Design review of an antibody Fv against an archaeal ArnR1-like winged helix-turn-helix domain-containing protein

Target sequence: MGEIEKDIARFILRKLVRHRIWMHKHTSIHNLPKCLPDYLKSKKEVRKVIEALLKDGFLLSKPTNYGLEVSLNIEKKKEIEKIIEGNSL

Starting Fv: VH: QVQLVQSGAEVKKPGASVKVSCKASGYISTNDAINWMRQAPGQGLEWMGWILLNGGYTKYADKFQGRVTFTLDTSISTAYMELSRLRSDDTAVYYCARASNSDDGLDYWGQGTLVTVSS VL: DVVMTQSPLSLPVTLGQPASISCRSSQSVKDLEDVDELHWYLQKPGQSPQLLIYKVSNRFSGVPDRFSGSGSGTDFTLKISRVEAEDVGVYYCMQDTDDPYTFGQGTKLEIK

In silico complex, binder last:
Amino acid sequence: MGEIEKDIARFILRKLVRHRIWMHKHTSIHNLPKCLPDYLKSKKEVRKVIEALLKDGFLLSKPTNYGLEVSLNIEKKKEIEKIIEGNSL
Amino acid sequence: QVQLVQSGAEVKKPGASVKVSCKASGYISTNDAINWMRQAPGQGLEWMGWILLNGGYTKYADKFQGRVTFTLDTSISTAYMELSRLRSDDTAVYYCARASNSDDGLDYWGQGTLVTVSS
Amino acid sequence: DVVMTQSPLSLPVTLGQPASISCRSSQSVKDLEDVDELHWYLQKPGQSPQLLIYKVSNRFSGVPDRFSGSGSGTDFTLKISRVEAEDVGVYYCMQDTDDPYTFGQGTKLEIK
Repeated sequence: MGEIEKDIARFILRKLVRHRIWMHKHTSIHNLPKCLPDYLKSKKEVRKVIEALLKDGFLLSKPTNYGLEVSLNIEKKKEIEKIIEGNSL
Repeated sequence: QVQLVQSGAEVKKPGASVKVSCKASGYISTNDAINWMRQAPGQGLEWMGWILLNGGYTKYADKFQGRVTFTLDTSISTAYMELSRLRSDDTAVYYCARASNSDDGLDYWGQGTLVTVSS
Repeated sequence: DVVMTQSPLSLPVTLGQPASISCRSSQSVKDLEDVDELHWYLQKPGQSPQLLIYKVSNRFSGVPDRFSGSGSGTDFTLKISRVEAEDVGVYYCMQDTDDPYTFGQGTKLEIK
């Protein structure tokens, strides 16, 4: 995981925690880039980070007729909090 | 119209380093990337990595990790690729190319820079 | 690494006749949104590569409509409906879904 991927992941996870998007509450993957700072808005890299977060179990997916929706996995809560706090150190 | 103009050909000895420049003109978005490729004589294209024009983030192909460095001088709209500890099999034409943030492939390429590594 | 395999590697064609180039990937090149990130480039003799087709079937600006692309997942095709002298060169497919980005070996198109 490169430095840009770590920064994108932290911002996405922080946003989802702030908005309390856990388990049964979902949001469209297209909402995830909207609050990123401009220097992190590489579309290809954002997509790769979302794929990695899904693969590693930090996000859960819900396919819908209008696209993919995601939520935070409560079983990864401690790991998510560790990742988010890495930006504050 | 985007245009990428690269520095001239270089001849180097094994063990040296080379730094190739890529000057961009025309419309370039802050989230575009400059990609670097190489093509050995009579061979195909090989991706080396990219640098984002905003934030200075880089990605290097594992093969080149530790030997290649990408940098920017935004004041002159120029990207650089430096390859160290050169070997004879690093002889190639080196290309820069833009990837726009619309994710539509490598749409504009530099003219190429021949780097020859010979004893 | 995703291996891109082109066929044929050498393609002699009579002027005005159709040509077809195959590109196969060792794994799917679809991204998270099911878009195939597969692109075609032409390198004319003595020139840099130039983008022809992006995302399977979209012609880049200024590319003649005799060029078309098709395919999905792991199998892709570039077609030229009527080959002209200016089409001579080496054609490459490329994926940028997965790092490292990878190119096919190239298909050298020649007029016979």

Binder residues carry H: for the heavy chain or L: for the light chain, and target residues have no prefix. Numbering is sequential along each chain. No experiment stands behind the structures or binding outcomes here; all are computed predictions.

The site had a basic helical stretch, where K44, R47 and K48 formed salt bridges with acidic residues of CDR-H3, CDR-L1 and CDR-L3. Nearby, L:L32 lay against a largely hydrophobic patch around I29, I50 and L68. The heavy chain covered I4, E45 and the loop around Y39. Each round applied one or more swaps to the parent, meaning the best design so far.

In round 1, with H:W50Y, H:N101E and L:Y101D introduced, predicted affinity fell sharply. In the parent, H:W50 rested on E45, H:N101 hydrogen-bonded to the backbone of K41 and K43, and L:Y101 lay against K44. The variant could not be placed reliably. Reduced aromatic packing or loss of the amide could have hurt, but the effects were not separable.

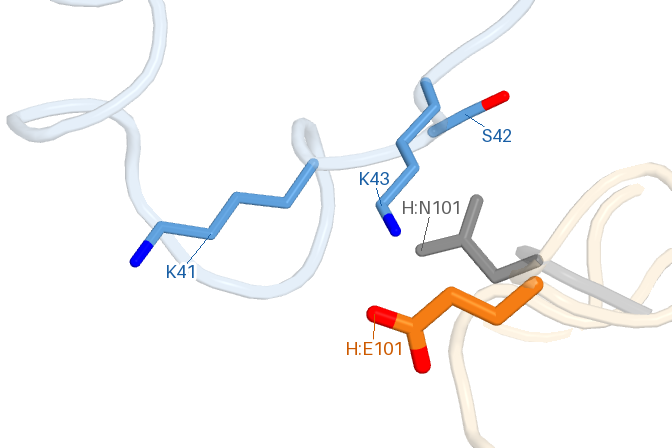
H:N101E laid onto the parent's pose near K41, S42 and K43, with the old side chain gray, the new one orange and target residues blue. Each close-up shows one of several predicted models, with close polar atoms joined by dashes; only those that persist from model to model count as bonds in the text.

Against the parent, round 2's H:G55A, H:Y57L and L:D31E likely lost heavily on binding. H:G55 had grazed Y39, while L:D31 had paired with R47. H:Y57 had covered E3, I4, Y39 and L40 and hydrogen-bonded to D7, which a leucine side chain cannot do. No dependable model showed the new contacts.

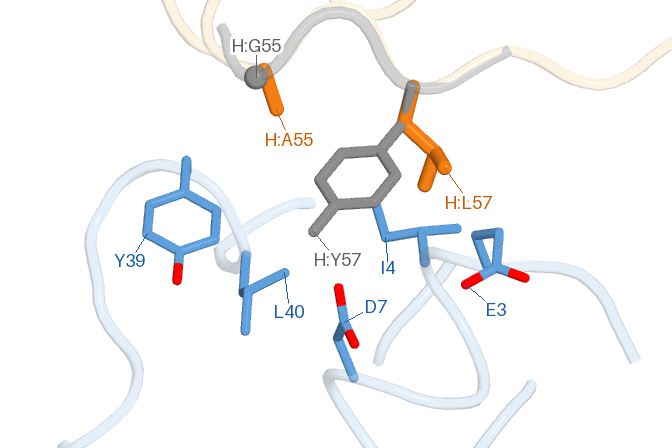
H:Y57L and H:G55A overlaid on the parent's pose, with E3, I4, D7, Y39 and L40.

Round 3 introduced H:L52Y, and the prediction was much looser binding. The leucine had only brushed I4 and S42, and the variant's placement was uncertain. The surroundings in this parent may not have accommodated a larger ring, though the contacts did not establish that.

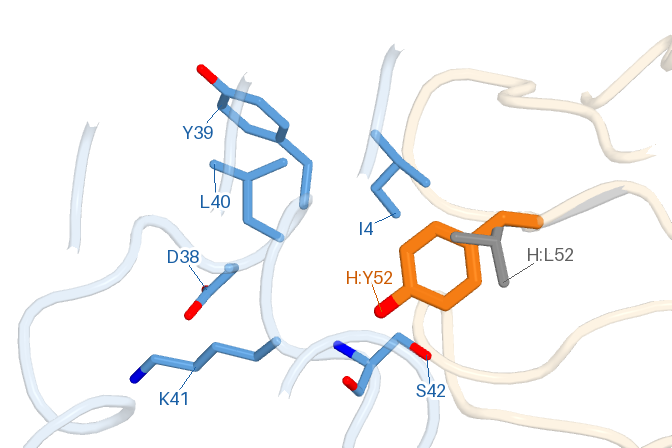
H:L52Y overlaid on the parent's pose, beside I4 and the target loop from D38 to S42.

The round 4 variant, with H:T30A, H:N31Q and H:Y57L, was predicted to bind far worse. H:T30 had made no lasting contact, and H:N31 had skimmed D38, Y39, K41 and S42. No trustworthy complex emerged. Losing the ring and hydroxyl of H:Y57 was again a plausible cause, but that swap was not isolated.

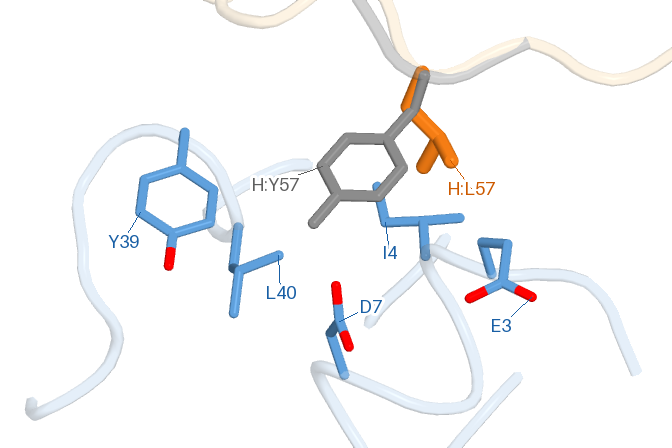
H:Y57L set onto the parent's pose among E3, I4, D7, Y39 and L40.

With H:L52Y, H:N54D and L:D96Y introduced in round 5, computed affinity dropped steeply. H:N54 had leaned on Y39, and L:D96 had held K44 through packing, a salt bridge and a backbone hydrogen bond. The new contacts were unresolved. Tyrosine could not replace the charge of L:D96, although H:L52Y alone had already been enough for a large predicted loss.

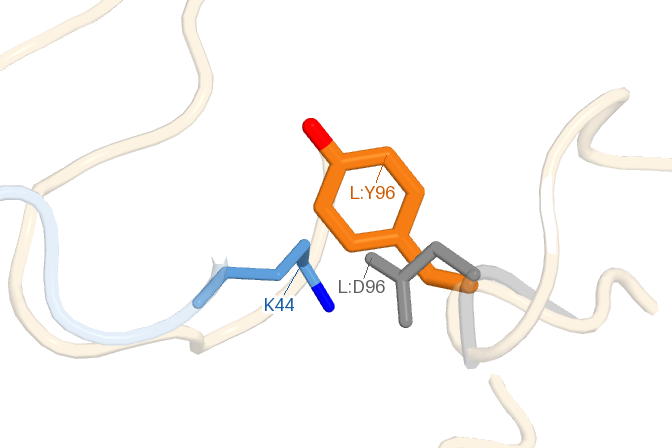
L:D96Y set onto the parent's pose next to K44.

In round 6, H:A99E likely bound far less well than the parent. This CDR-H3 alanine had no consistent target contact, and the variant had no reliable placement, so contacts did not explain the result. One possibility was the cost of enclosing a charge without adequate compensation.

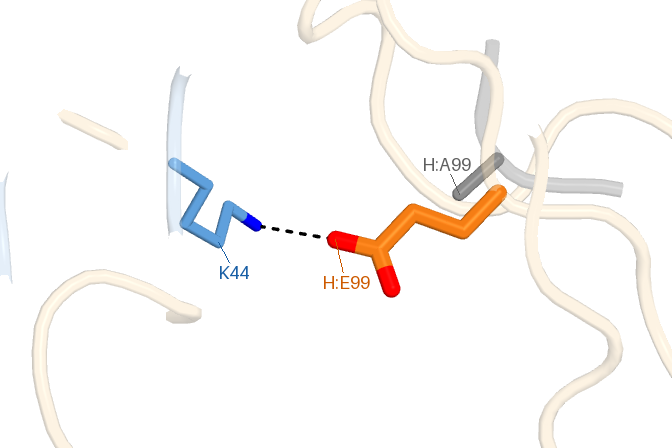
H:A99E shown with K44.

Round 7 introduced L:D31E alone, and much weaker binding was predicted. The aspartate had packed against R47 and formed a salt bridge with it. Glutamate keeps the charge but adds a methylene, which suggested that reach mattered here, although its own contacts could not be assigned.

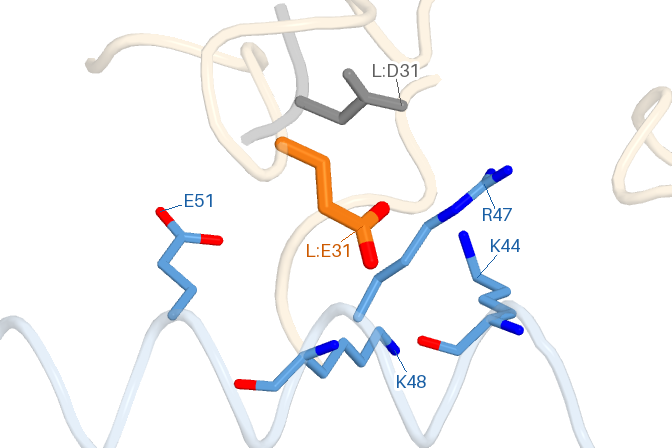
L:D31E shown with K44, R47, K48 and E51.

The H:N31S variant of round 8 was expected to bind far worse. The asparagine had made only glancing contact with the target loop, and the serine variant gave no clear binding arrangement. Such light contacts did not account for so large a change.

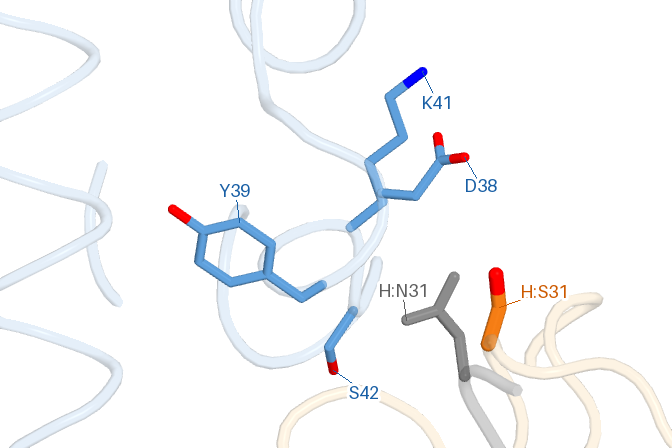
H:N31S beside D38, Y39, K41 and S42.

With L:D96E introduced in round 9, predicted affinity fell. The swap kept the negative charge that had paired with K44, but the complex could no longer be modelled with confidence. The longer side chain may have fitted poorly where aspartate had engaged the lysine through both side chain and backbone.

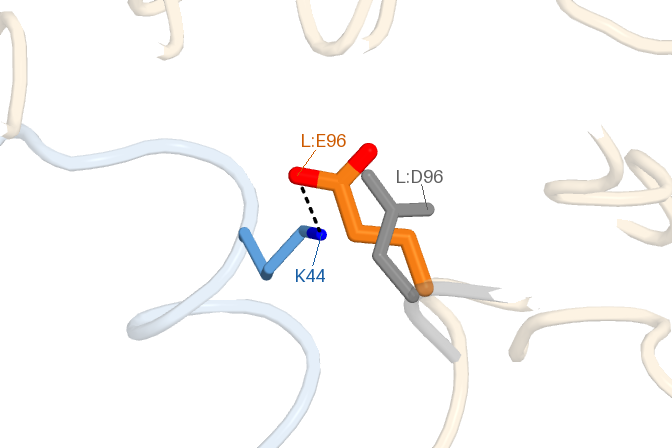
L:D96E shown with K44.

Set against the parent, H:N31A in round 10 likely lost by a wide margin on binding. Alanine removed the amide that had skimmed the target loop, and its position remained uncertain. Together with the serine result, this suggested that the asparagine's shape or hydrogen-bonding ability mattered more than its contacts implied.

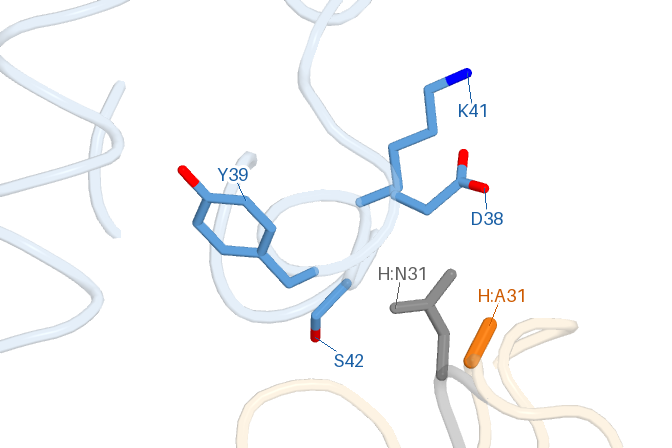
H:N31A beside D38, Y39, K41 and S42.

Round 11 introduced L:D96Q, and modelled binding became much looser. No credible pose was found, but a neutral glutamine could not have kept the salt bridge to K44. The loss exceeded that with the similarly sized glutamate, suggesting that both charge and short length counted.

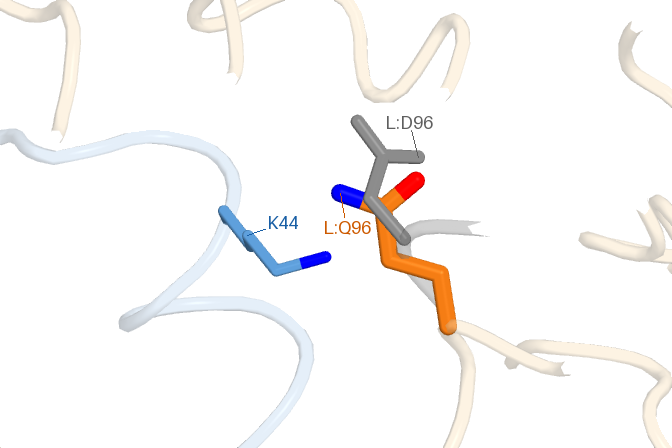
L:D96Q shown with K44.

The round 12 variant, carrying H:N31E, L:L32Q and L:D96E, was predicted to bind far worse. L:L32 had nestled against I29, R47, I50, E51 and L68, a patch probably less suited to a polar amide. However, the new contacts were unknown and the other swaps hit positions already seen to be sensitive, so no single cause could be assigned. The starting design remained the parent.

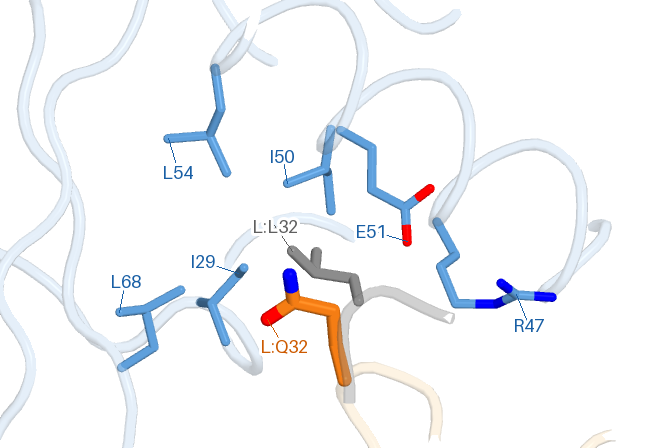
L:L32Q among I29, R47, I50, E51, L54 and L68.

With H:N54G introduced in round 13, predicted affinity rose. Asparagine had packed against Y39, whereas glycine only grazed it, so added contact was not the explanation. Glycine allows backbone angles that are difficult for most residues and may have relaxed the CDR-H2 turn. The swap was carried forward.

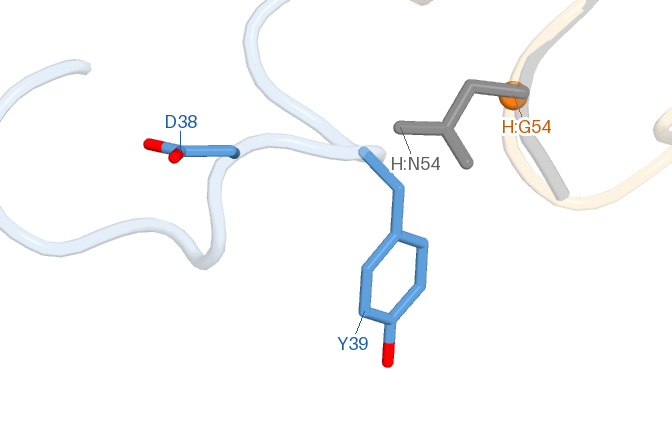
H:N54G beside D38 and Y39.

Against this new parent, H:L53P in round 14 likely won on binding. Neither leucine nor proline touched the target consistently, but H:N31 gained a hydrogen bond to the backbone of S42. Proline restricts the backbone and may have helped settle CDR-H2 and the neighbouring CDR-H1. It joined H:N54G in the parent.

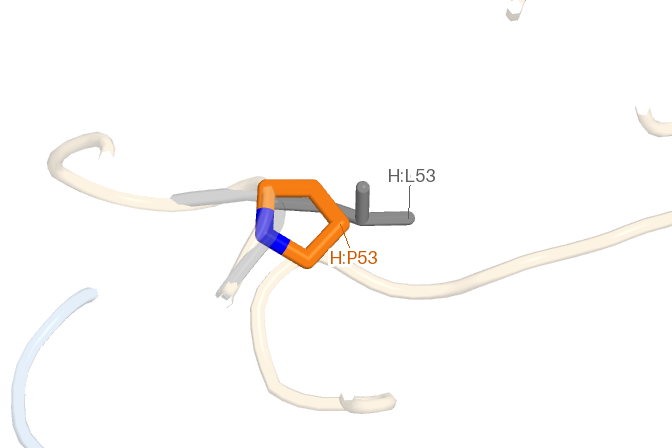
H:L53P, with no target residue near enough to be drawn.

Round 15 introduced H:N31K, H:A33K and L:V56A, and the prediction was looser binding. H:N31 had hydrogen-bonded to the backbone of D38 and S42 and packed against K41 and S42, while lysine kept only the K41 packing. H:K33 reached E45 with packing and a salt bridge that alanine had lacked. Neither L:V56 nor L:A56 made steady contact. The lost hydrogen bonds may have outweighed the new charge pair, and the parent was retained.

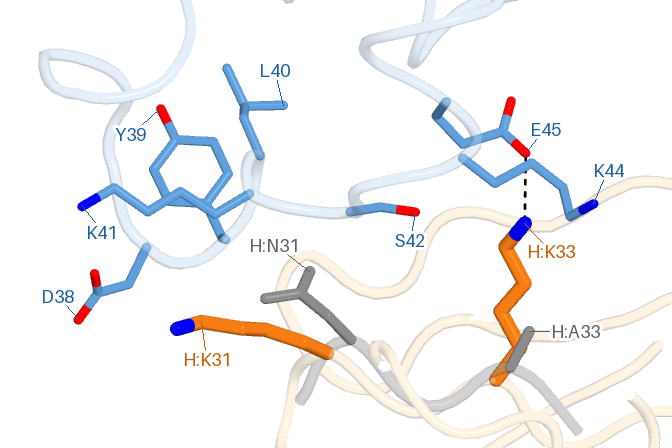
H:N31K and H:A33K with the target loop from D38 to S42, K44 and E45.

The round 16 variant, combining H:A33K, H:L52Y and H:A99E, was predicted to bind better and became the parent. Where the alanines had made no steady contact, H:K33 formed a salt bridge with E45 and H:E99 with K44. H:Y52 replaced leucine's light touch with packing against I4, Y39 and S42 and hydrogen bonds to the backbone of Y39 and S42. H:N31 gave up its S42 contacts and gained a hydrogen bond to the K41 backbone, while H:K59 lost its salt bridge to E5.

H:L52Y and H:A99E had each fared far worse alone in the starting design. The altered CDR-H2 may have made room for the tyrosine, and H:K33 may have balanced the charge of H:E99, but neither idea was tested separately.

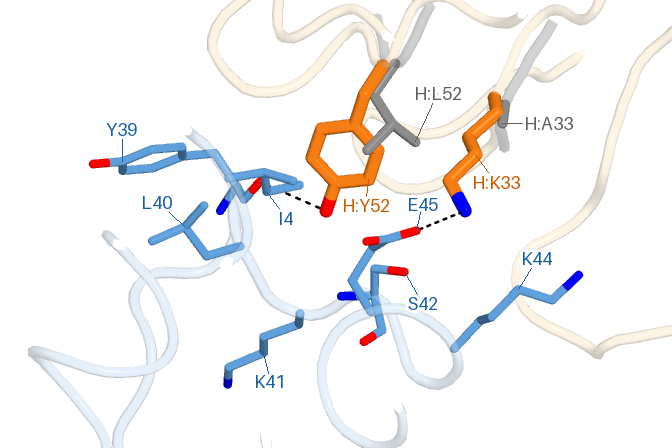
H:L52Y and H:A33K with I4, Y39, S42, K44 and E45.

The best design came from round 16 and carried H:A33K, H:L52Y, H:L53P, H:N54G and H:A99E, with the light chain unchanged. It was predicted to bind far better than the start, and its interface was modelled with confidence.

Final Fv: VH: QVQLVQSGAEVKKPGASVKVSCKASGYISTNDKINWMRQAPGQGLEWMGWIYPGGGYTKYADKFQGRVTFTLDTSISTAYMELSRLRSDDTAVYYCARESNSDDGLDYWGQGTLVTVSS VL: DVVMTQSPLSLPVTLGQPASISCRSSQSVKDLEDVDELHWYLQKPGQSPQLLIYKVSNRFSGVPDRFSGSGSGTDFTLKISRVEAEDVGVYYCMQDTDDPYTFGQGTKLEIK

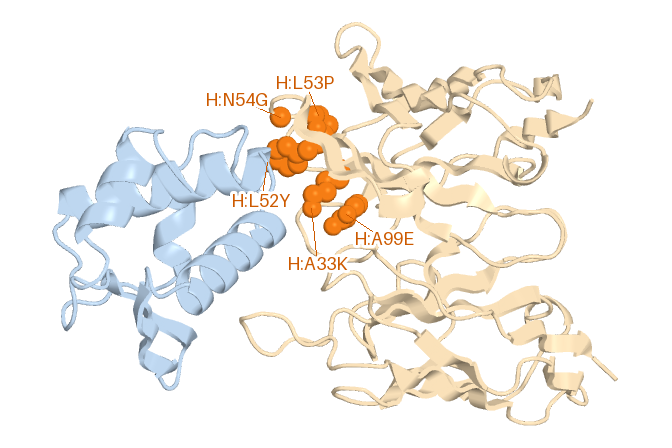
The whole final complex, with the target pale blue, the binder pale orange and side chains that differ from the start as orange spheres.

The predictions favored acidic side chains facing the target's basic helix: L:D96, L:E37 and H:E99 at K44, then L:D31, L:E37 and H:D103 at R47, and L:D99 at K48. The acidic E45 was met by a lysine, H:K33, and the ring of H:W50. Hydrophobic L:L32 covered the I29 patch, with L:E33 hydrogen-bonding to H30 alongside. Around I4 and Y39, the best model used H:Y52 and H:Y57, aromatics able both to pack and to hydrogen-bond, while the short amides H:N31 and H:N101 held the target's backbone. H:P53 and H:G54 were favored too, probably for loop shape.

The predictions argued against lengthening L:D31 or L:D96, neutralizing L:D96, or replacing H:N31. Replacing H:W50, H:Y57, H:N101, L:L32 or L:Y101 also looked risky, though that evidence came only from combined swaps. H:Y52 and H:E99 were favored only together, in the company of H:K33, H:P53 and H:G54, so the predictions supported keeping these residues as a set.